The target is a polymerase nucleotidyl transferase domain-containing protein from an unclassified Candidatus Sumerlaeota organism, possibly a single domain of it. Its site spans helices, strands and loops, mixing acidic side chains with hydrophobic patches and arginines.

Target sequence: MTVRNRNIDISDEKIEAFCRKWKIRELSLFGSVLREDFGPESDVDFLVVFAPEANWSLLDVIGAEQELSALLGRPVDLVEKQVVKNSANWIRRRHILNTARTVYDG

Starting nanobody: DVQLVESGGGVVQPGGSLRLSCVASGYDFSYLKFGWYRQAPGKEREKVAHIGRHGSTFYADSAKGRFTISRDESKNTVYLQMNSLRPEDTAAYYCRASEPGGRESYWGQGTLVTVSS

All structures and binding outcomes here are computed, with none measured in a laboratory. Numbering is sequential along each chain, without an antibody scheme.

Initially, the binder's Lys33 in CDR1 forms salt bridges with target Asp43 and Asp45. CDR2 covers the surface around target Glu65 and Pro75, while CDR3 reaches Val79 and Arg92. Each candidate modifies the template, meaning the best design so far.

## Candidate 1

Arginine goes in place of Ser98, a CDR3 residue without lasting target contact. The candidate is predicted to bind more weakly. No reliable complex emerges, and the serine's contacts offer no explanation.

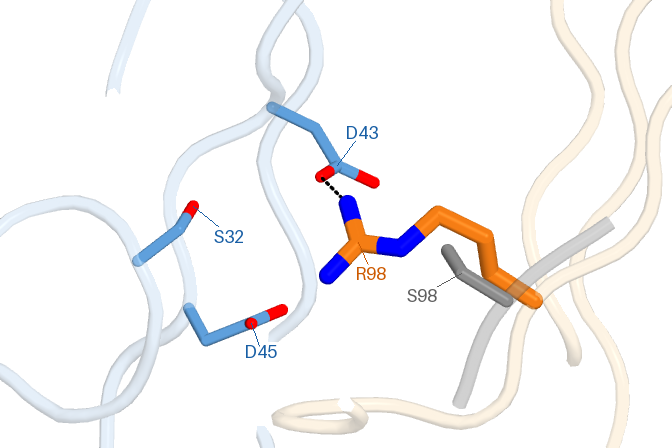
Arginine (orange) in place of Ser98 (gray), with target Ser32, Asp43 and Asp45 (blue). Throughout, dashed lines are the polar contacts of just the one model drawn; only those that persist from model to model count as bonds in the text.

## Candidate 2

Tyrosine stands in place of Ser56 in CDR2, which hydrogen-bonds to target Glu65 and rests against Gln66. Predicted binding weakens, leaving placement uncertain. The ring may be too bulky beside this helix.

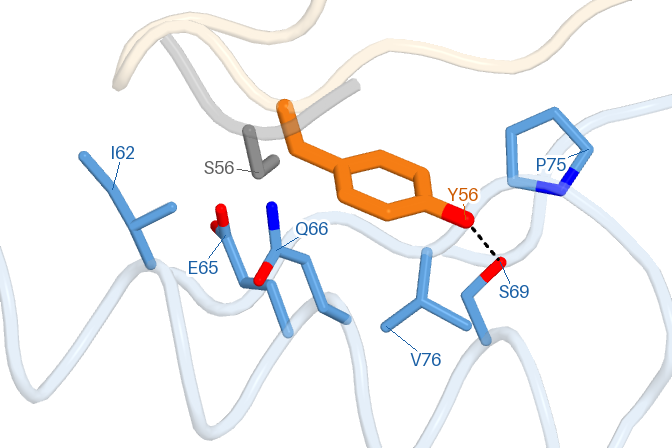
Tyrosine in place of Ser56, with target Glu65 and Gln66.

## Candidate 3

Leucines go in place of Arg53 and Phe58, and tryptophan in place of Pro100. The originals respectively pair with target Asp77, cover the Gly73–Pro75 loop, and meet Asp77, Val79 and Arg92. This combination is predicted to bind more weakly, with no dependable structure to apportion blame.

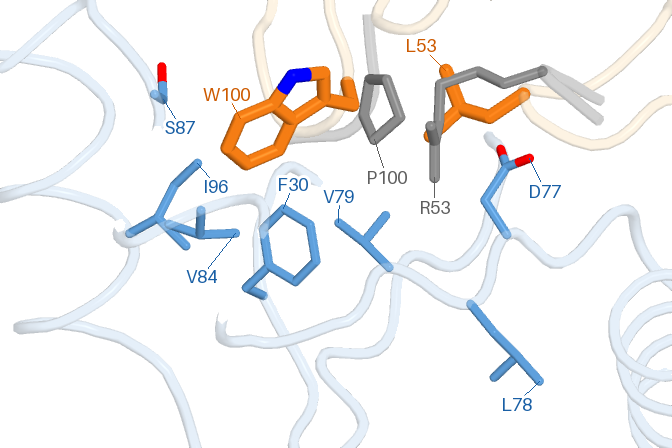
Tryptophan in place of Pro100 and leucine in place of Arg53, with target Asp77 and Val79.

## Candidate 4

This candidate has glutamate in place of Tyr31, serine in place of Arg53 and aspartate in place of Phe58. The tyrosine lacks a steady partner; the others meet target Asp77 and the Gly73–Pro75 loop. Modelled binding is weaker and the arrangement unresolved, possibly through lost loop packing.

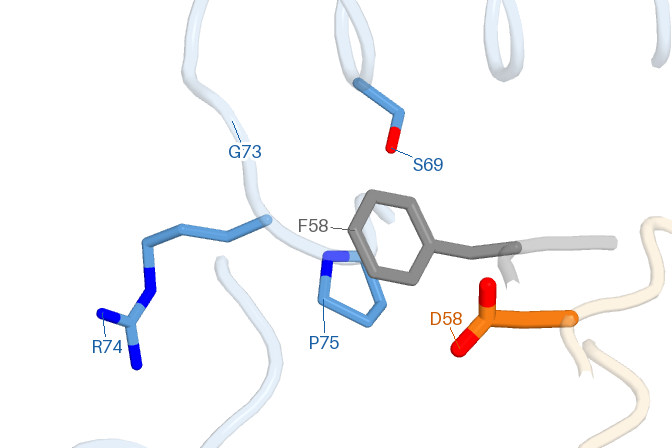
Aspartate in place of Phe58, with target Gly73, Arg74 and Pro75.

## Candidate 5

Threonine in place of Phe58 changes only the CDR2 ring lying on that target loop. The nanobody is predicted to bind more weakly and finds no convincing position. Threonine probably covers too little surface.

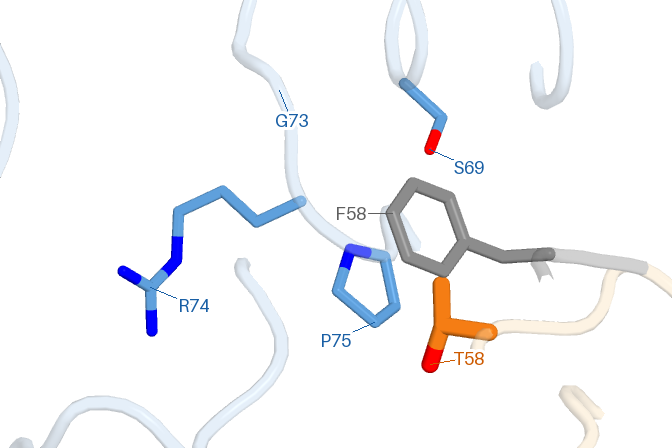
Threonine in place of Phe58, with target Gly73, Arg74 and Pro75.

## Candidate 6

Leucine in place of Phe58 offers the same loop an aliphatic side chain. Weaker binding is predicted, without a trustworthy complex. Hydrophobicity alone seems insufficient, suggesting that phenylalanine's flat shape suits target Pro75.

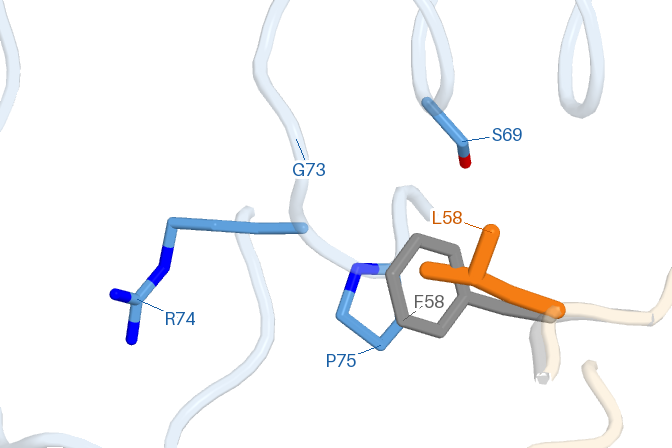
Leucine in place of Phe58, overlaid on the template's pose, with target Arg74 and Pro75.

## Candidate 7

Isoleucine goes in place of Arg53, the CDR2 residue salt-bridged to target Asp77. The candidate is predicted to bind far more tightly and becomes the template.

Ile53 makes a backbone hydrogen bond to Asp77, and binder Lys33 takes over the salt bridge. Binder His54 gains packing against target Val61 and Glu65, while Ser56 and Pro100 lose theirs against target Gln66 and Asp77, respectively. Removing the long arginine may let its neighbours settle better while the acid keeps a partner.

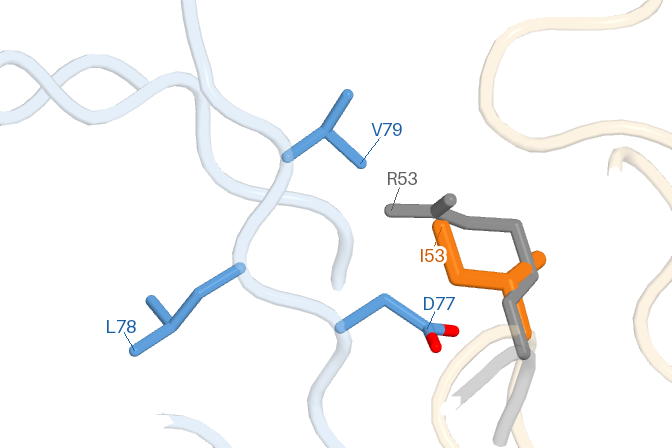
Isoleucine in place of Arg53, with target Asp77, Leu78 and Val79.

## Candidate 8

Alanine sits in place of Gly102 in CDR3, which grazes target Arg35. Predicted binding is essentially unchanged, so the template stays. The added methyl group finds no new partner.

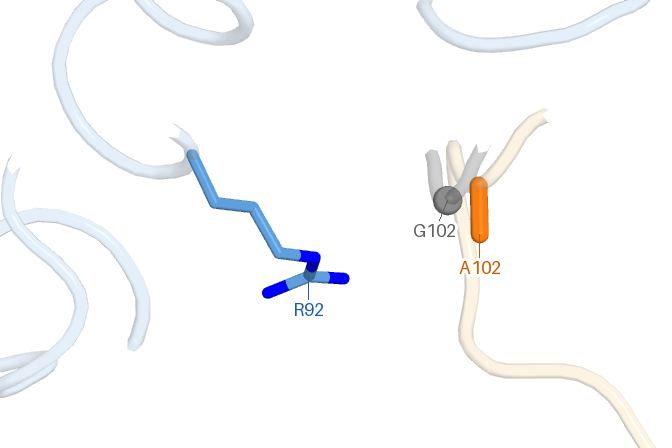
Alanine in place of Gly102, with target Arg92.

## Candidate 9

Glutamate in place of Tyr31 accompanies lysine in place of Ser98; neither original touches the target consistently. The result is predicted to bind more tightly, and both substitutions carry forward. Contacts do not explain this: Glu31 has no steady partner, and Lys98 approaches the similarly charged target Arg35.

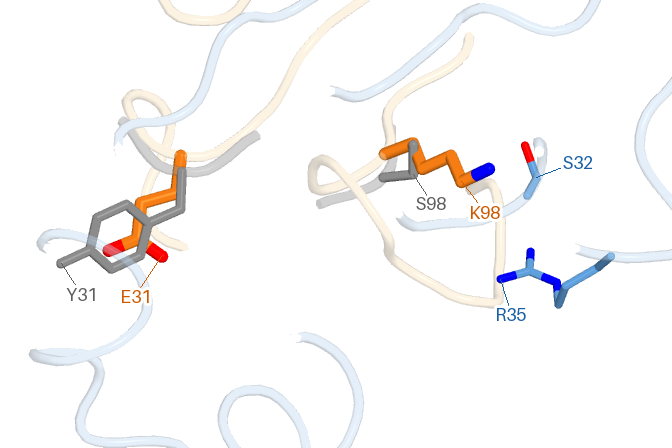
Lysine in place of Ser98 and glutamate in place of Tyr31, with target Ser32 and Arg35.

## Candidate 10

Serine goes in place of Thr57, glycine in place of Lys98 and alanine in place of Gly102. The originals respectively brush target Gln66, approach Arg35, and skim Arg35 and Arg92. Computed binding holds level, and the template stands. The like-charge pairing disappears without evident net benefit.

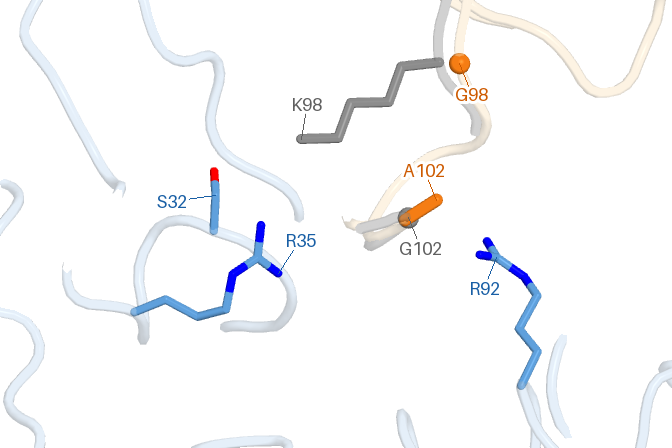
Alanine in place of Gly102 and glycine in place of Lys98, with target Arg35 and Arg92.

## Candidate 11

Lysine in place of Glu31, which lacks steady contact, joins glycine in place of Lys98 and alanine in place of Gly102, both near target Arg35. Predicted to bind more tightly, this becomes the template.

No new contacts appear. Comparison with candidate 10 points toward Lys31, perhaps through distant attraction to the acidic site. However, position 57 also differs, and glutamate at 31 accompanied an earlier gain, so no simple charge rule follows.

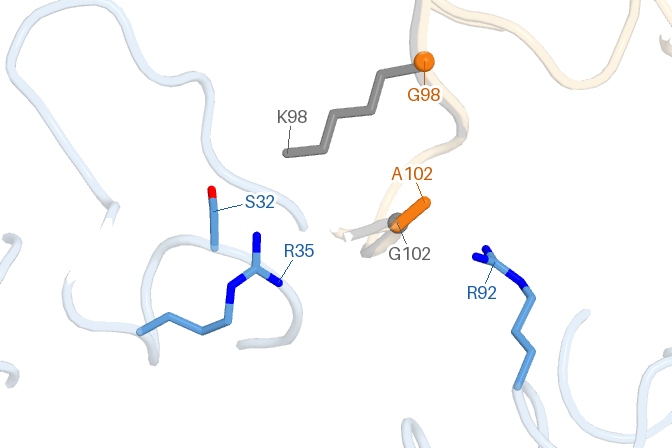
Alanine in place of Gly102 and glycine in place of Lys98, with target Ser32, Arg35 and Arg92.

## Candidate 12

The substitutions are alanine in place of Ile53, isoleucine in place of Glu99 and arginine in place of Pro100. Ile53 now only grazes target Asp77 and Val79, Glu99 salt-bridges Arg92, and Pro100 meets Val79 and Arg92. Predicted binding falls sharply, with no credible placement. Removing an acid and adding a positive charge beside target Arg92 may contribute.

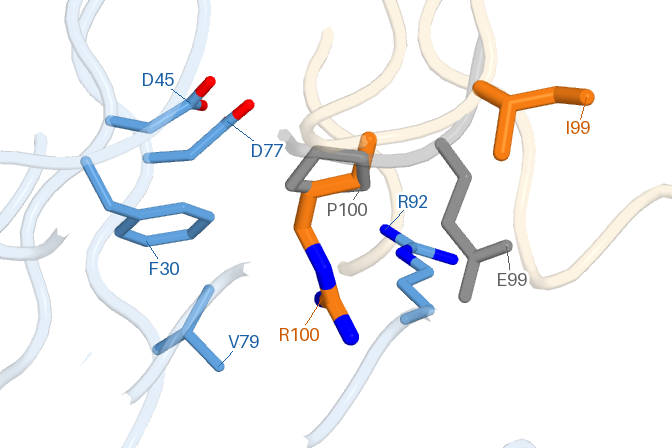
Arginine in place of Pro100 and isoleucine in place of Glu99, with target Val79 and Arg92.

## Candidate 13

Leucine goes in place of Gly101, whose backbone hydrogen-bonds to target Asp45, and asparagine in place of Ala102, which skims target Arg35 and Arg92. The candidate is predicted to bind far more weakly.

Leu101 nestles against target Phe30 and Ile96 and makes a backbone hydrogen bond to Arg92, which Asn102 brushes. Binder Glu99 and Pro100 lose their hold on that arginine, suggesting that the new packing comes at the cost of displacing CDR3.

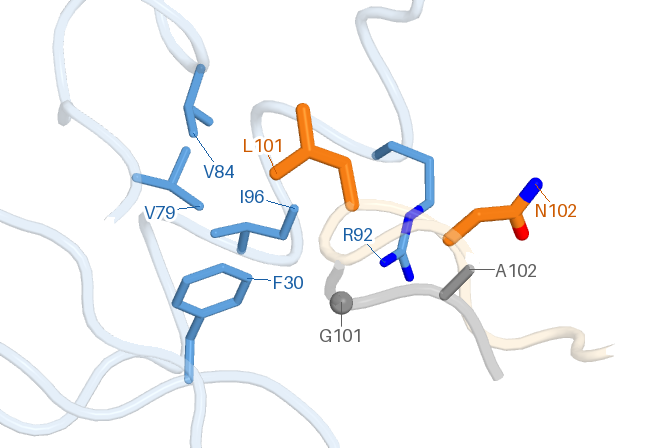
Leucine in place of Gly101 and asparagine in place of Ala102, the template overlaid on the new pose, with target Phe30, Arg92 and Ile96.

## Candidate 14

Aspartate stands in place of His50, lysine in place of Ser56 and serine in place of Gly101. The originals respectively contact target Asp43 and Pro75, Glu65 and Gln66, and Asp45. Much weaker binding is predicted, and the geometry is uncertain. Repulsion between binder Asp50 and target Asp43 is one possible cause.

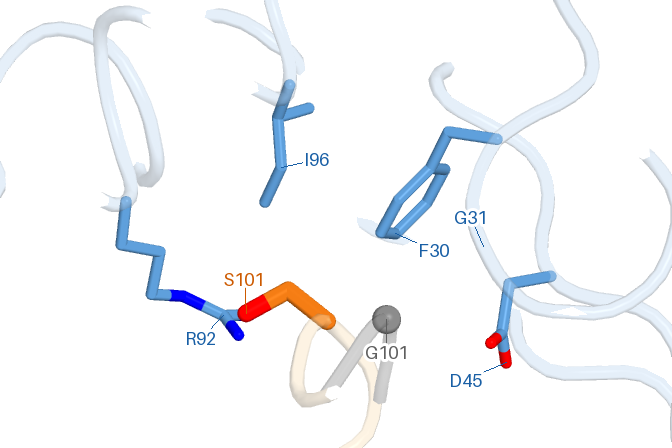
Serine in place of Gly101, overlaid on the template's pose, with target Phe30 and Asp45.

## Candidate 15

Glycines go in place of Ser56 and Pro100, and tryptophan in place of Phe58, altering contacts around target Glu65, Val79 and Pro75, respectively. This version is predicted to bind far more weakly, without settling reliably. The glycines may loosen the loops, or tryptophan may be oversized.

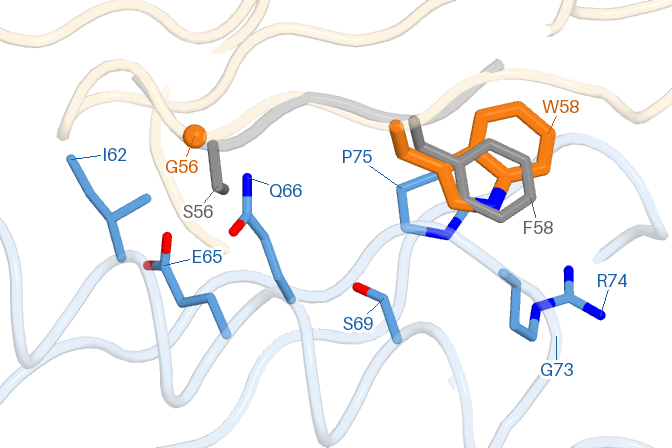
Tryptophan in place of Phe58 and glycine in place of Ser56, with target Glu65 and Pro75.

## Candidate 16

Leucine in place of Phe58 and serine in place of Gly101 change the partners of the target's Gly73–Pro75 loop and Asp45. Modelled binding drops steeply, yielding no dependable complex. Leucine was already unfavorable alone, so serine's share is unknown.

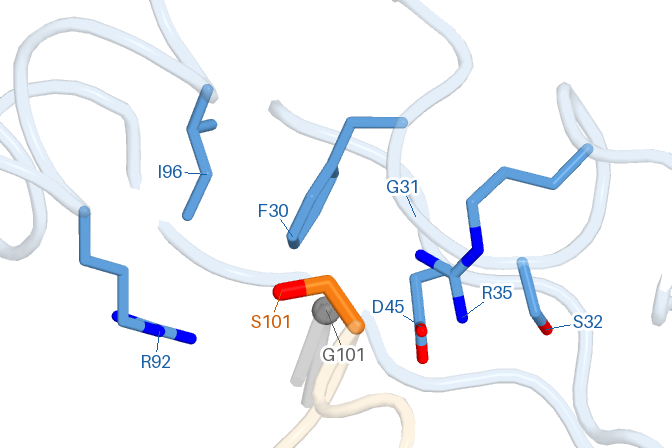
Serine in place of Gly101, with target Phe30, Gly31 and Asp45.

## Candidate 17

Glutamine goes in place of Thr57, which brushes target Gln66, and tryptophan in place of Ala102, which skims target Arg35 and Arg92. The candidate is predicted to bind about as tightly and is not adopted.

Trp102 lies against target Asn89, Ile91 and Arg92. Binder Glu104 pairs with target Arg35 but nears Asp45, and binder Pro100 trades target Val79 for Phe30. Binder Lys33 and Ser56 release target Asp77 and Gln66, so gains and losses plausibly cancel.

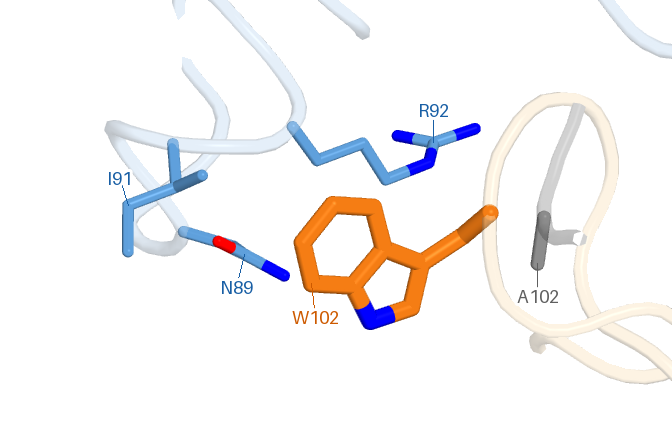
Tryptophan in place of Ala102, with target Asn89, Ile91 and Arg92.

## Candidate 18

Isoleucine sits in place of Pro100, which rests on target Val79 and makes a backbone hydrogen bond to Arg92. Far weaker binding is predicted. Ile100 keeps both contacts and adds target Phe30, Asp45 and Asp77, while binder Ser56 leaves target Gln66. Losing proline's rigidity, or crowding acids with hydrocarbon, may outweigh the extra packing.

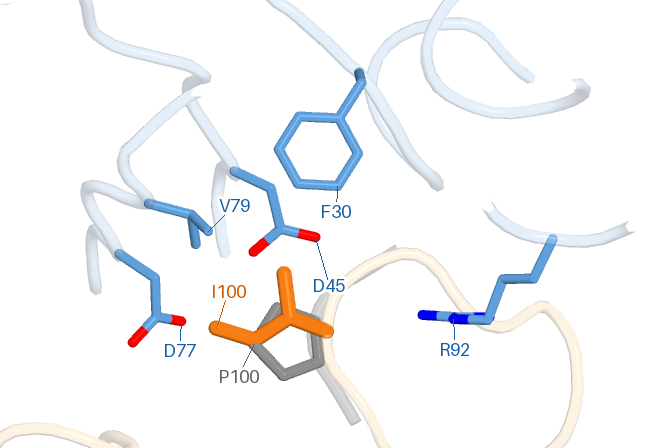
Isoleucine in place of Pro100, with target Phe30, Asp45, Asp77 and Val79.

## The resulting design

Candidate 11 is the best overall, carrying Lys31, Ile53, Gly98 and Ala102. It is predicted to bind far more tightly than the starting nanobody, with moderate confidence in the interface.

Final sequence: DVQLVESGGGVVQPGGSLRLSCVASGYDFSKLKFGWYRQAPGKEREKVAHIGIHGSTFYADSAKGRFTISRDESKNTVYLQMNSLRPEDTAAYYCRAGEPGARESYWGQGTLVTVSS

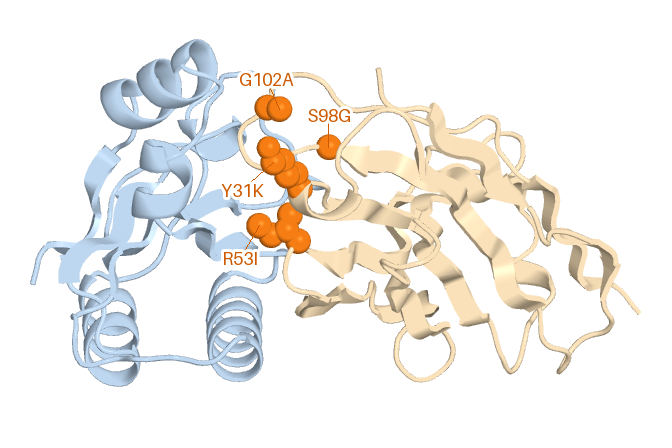
The final complex, with the target pale blue, the binder pale orange and side chains differing from the start as orange spheres.

## What this target wants

The predictions favor isoleucine over arginine at binder position 53, leaving Lys33 to pair with target Asp43, Asp45 and Asp77. They also favor phenylalanine at 58 against the target's Gly73–Pro75 loop, a small hydrogen-bonding residue at 56 beside target Glu65, and proline at 100 on target Val79.

Binder His50 and His54 supply packing, Glu99 pairs with target Arg92, and the backbone of Gly101 meets target Asp45. These look worth keeping, although, like Lys33, none is varied alone. Binder positions 31, 57 and 102 appear more tolerant.

The predictions disfavor tyrosine at 56, smaller side chains at 58, arginine at 98, and added hydrophobic bulk at 100 or probably 101, even where it creates more contact.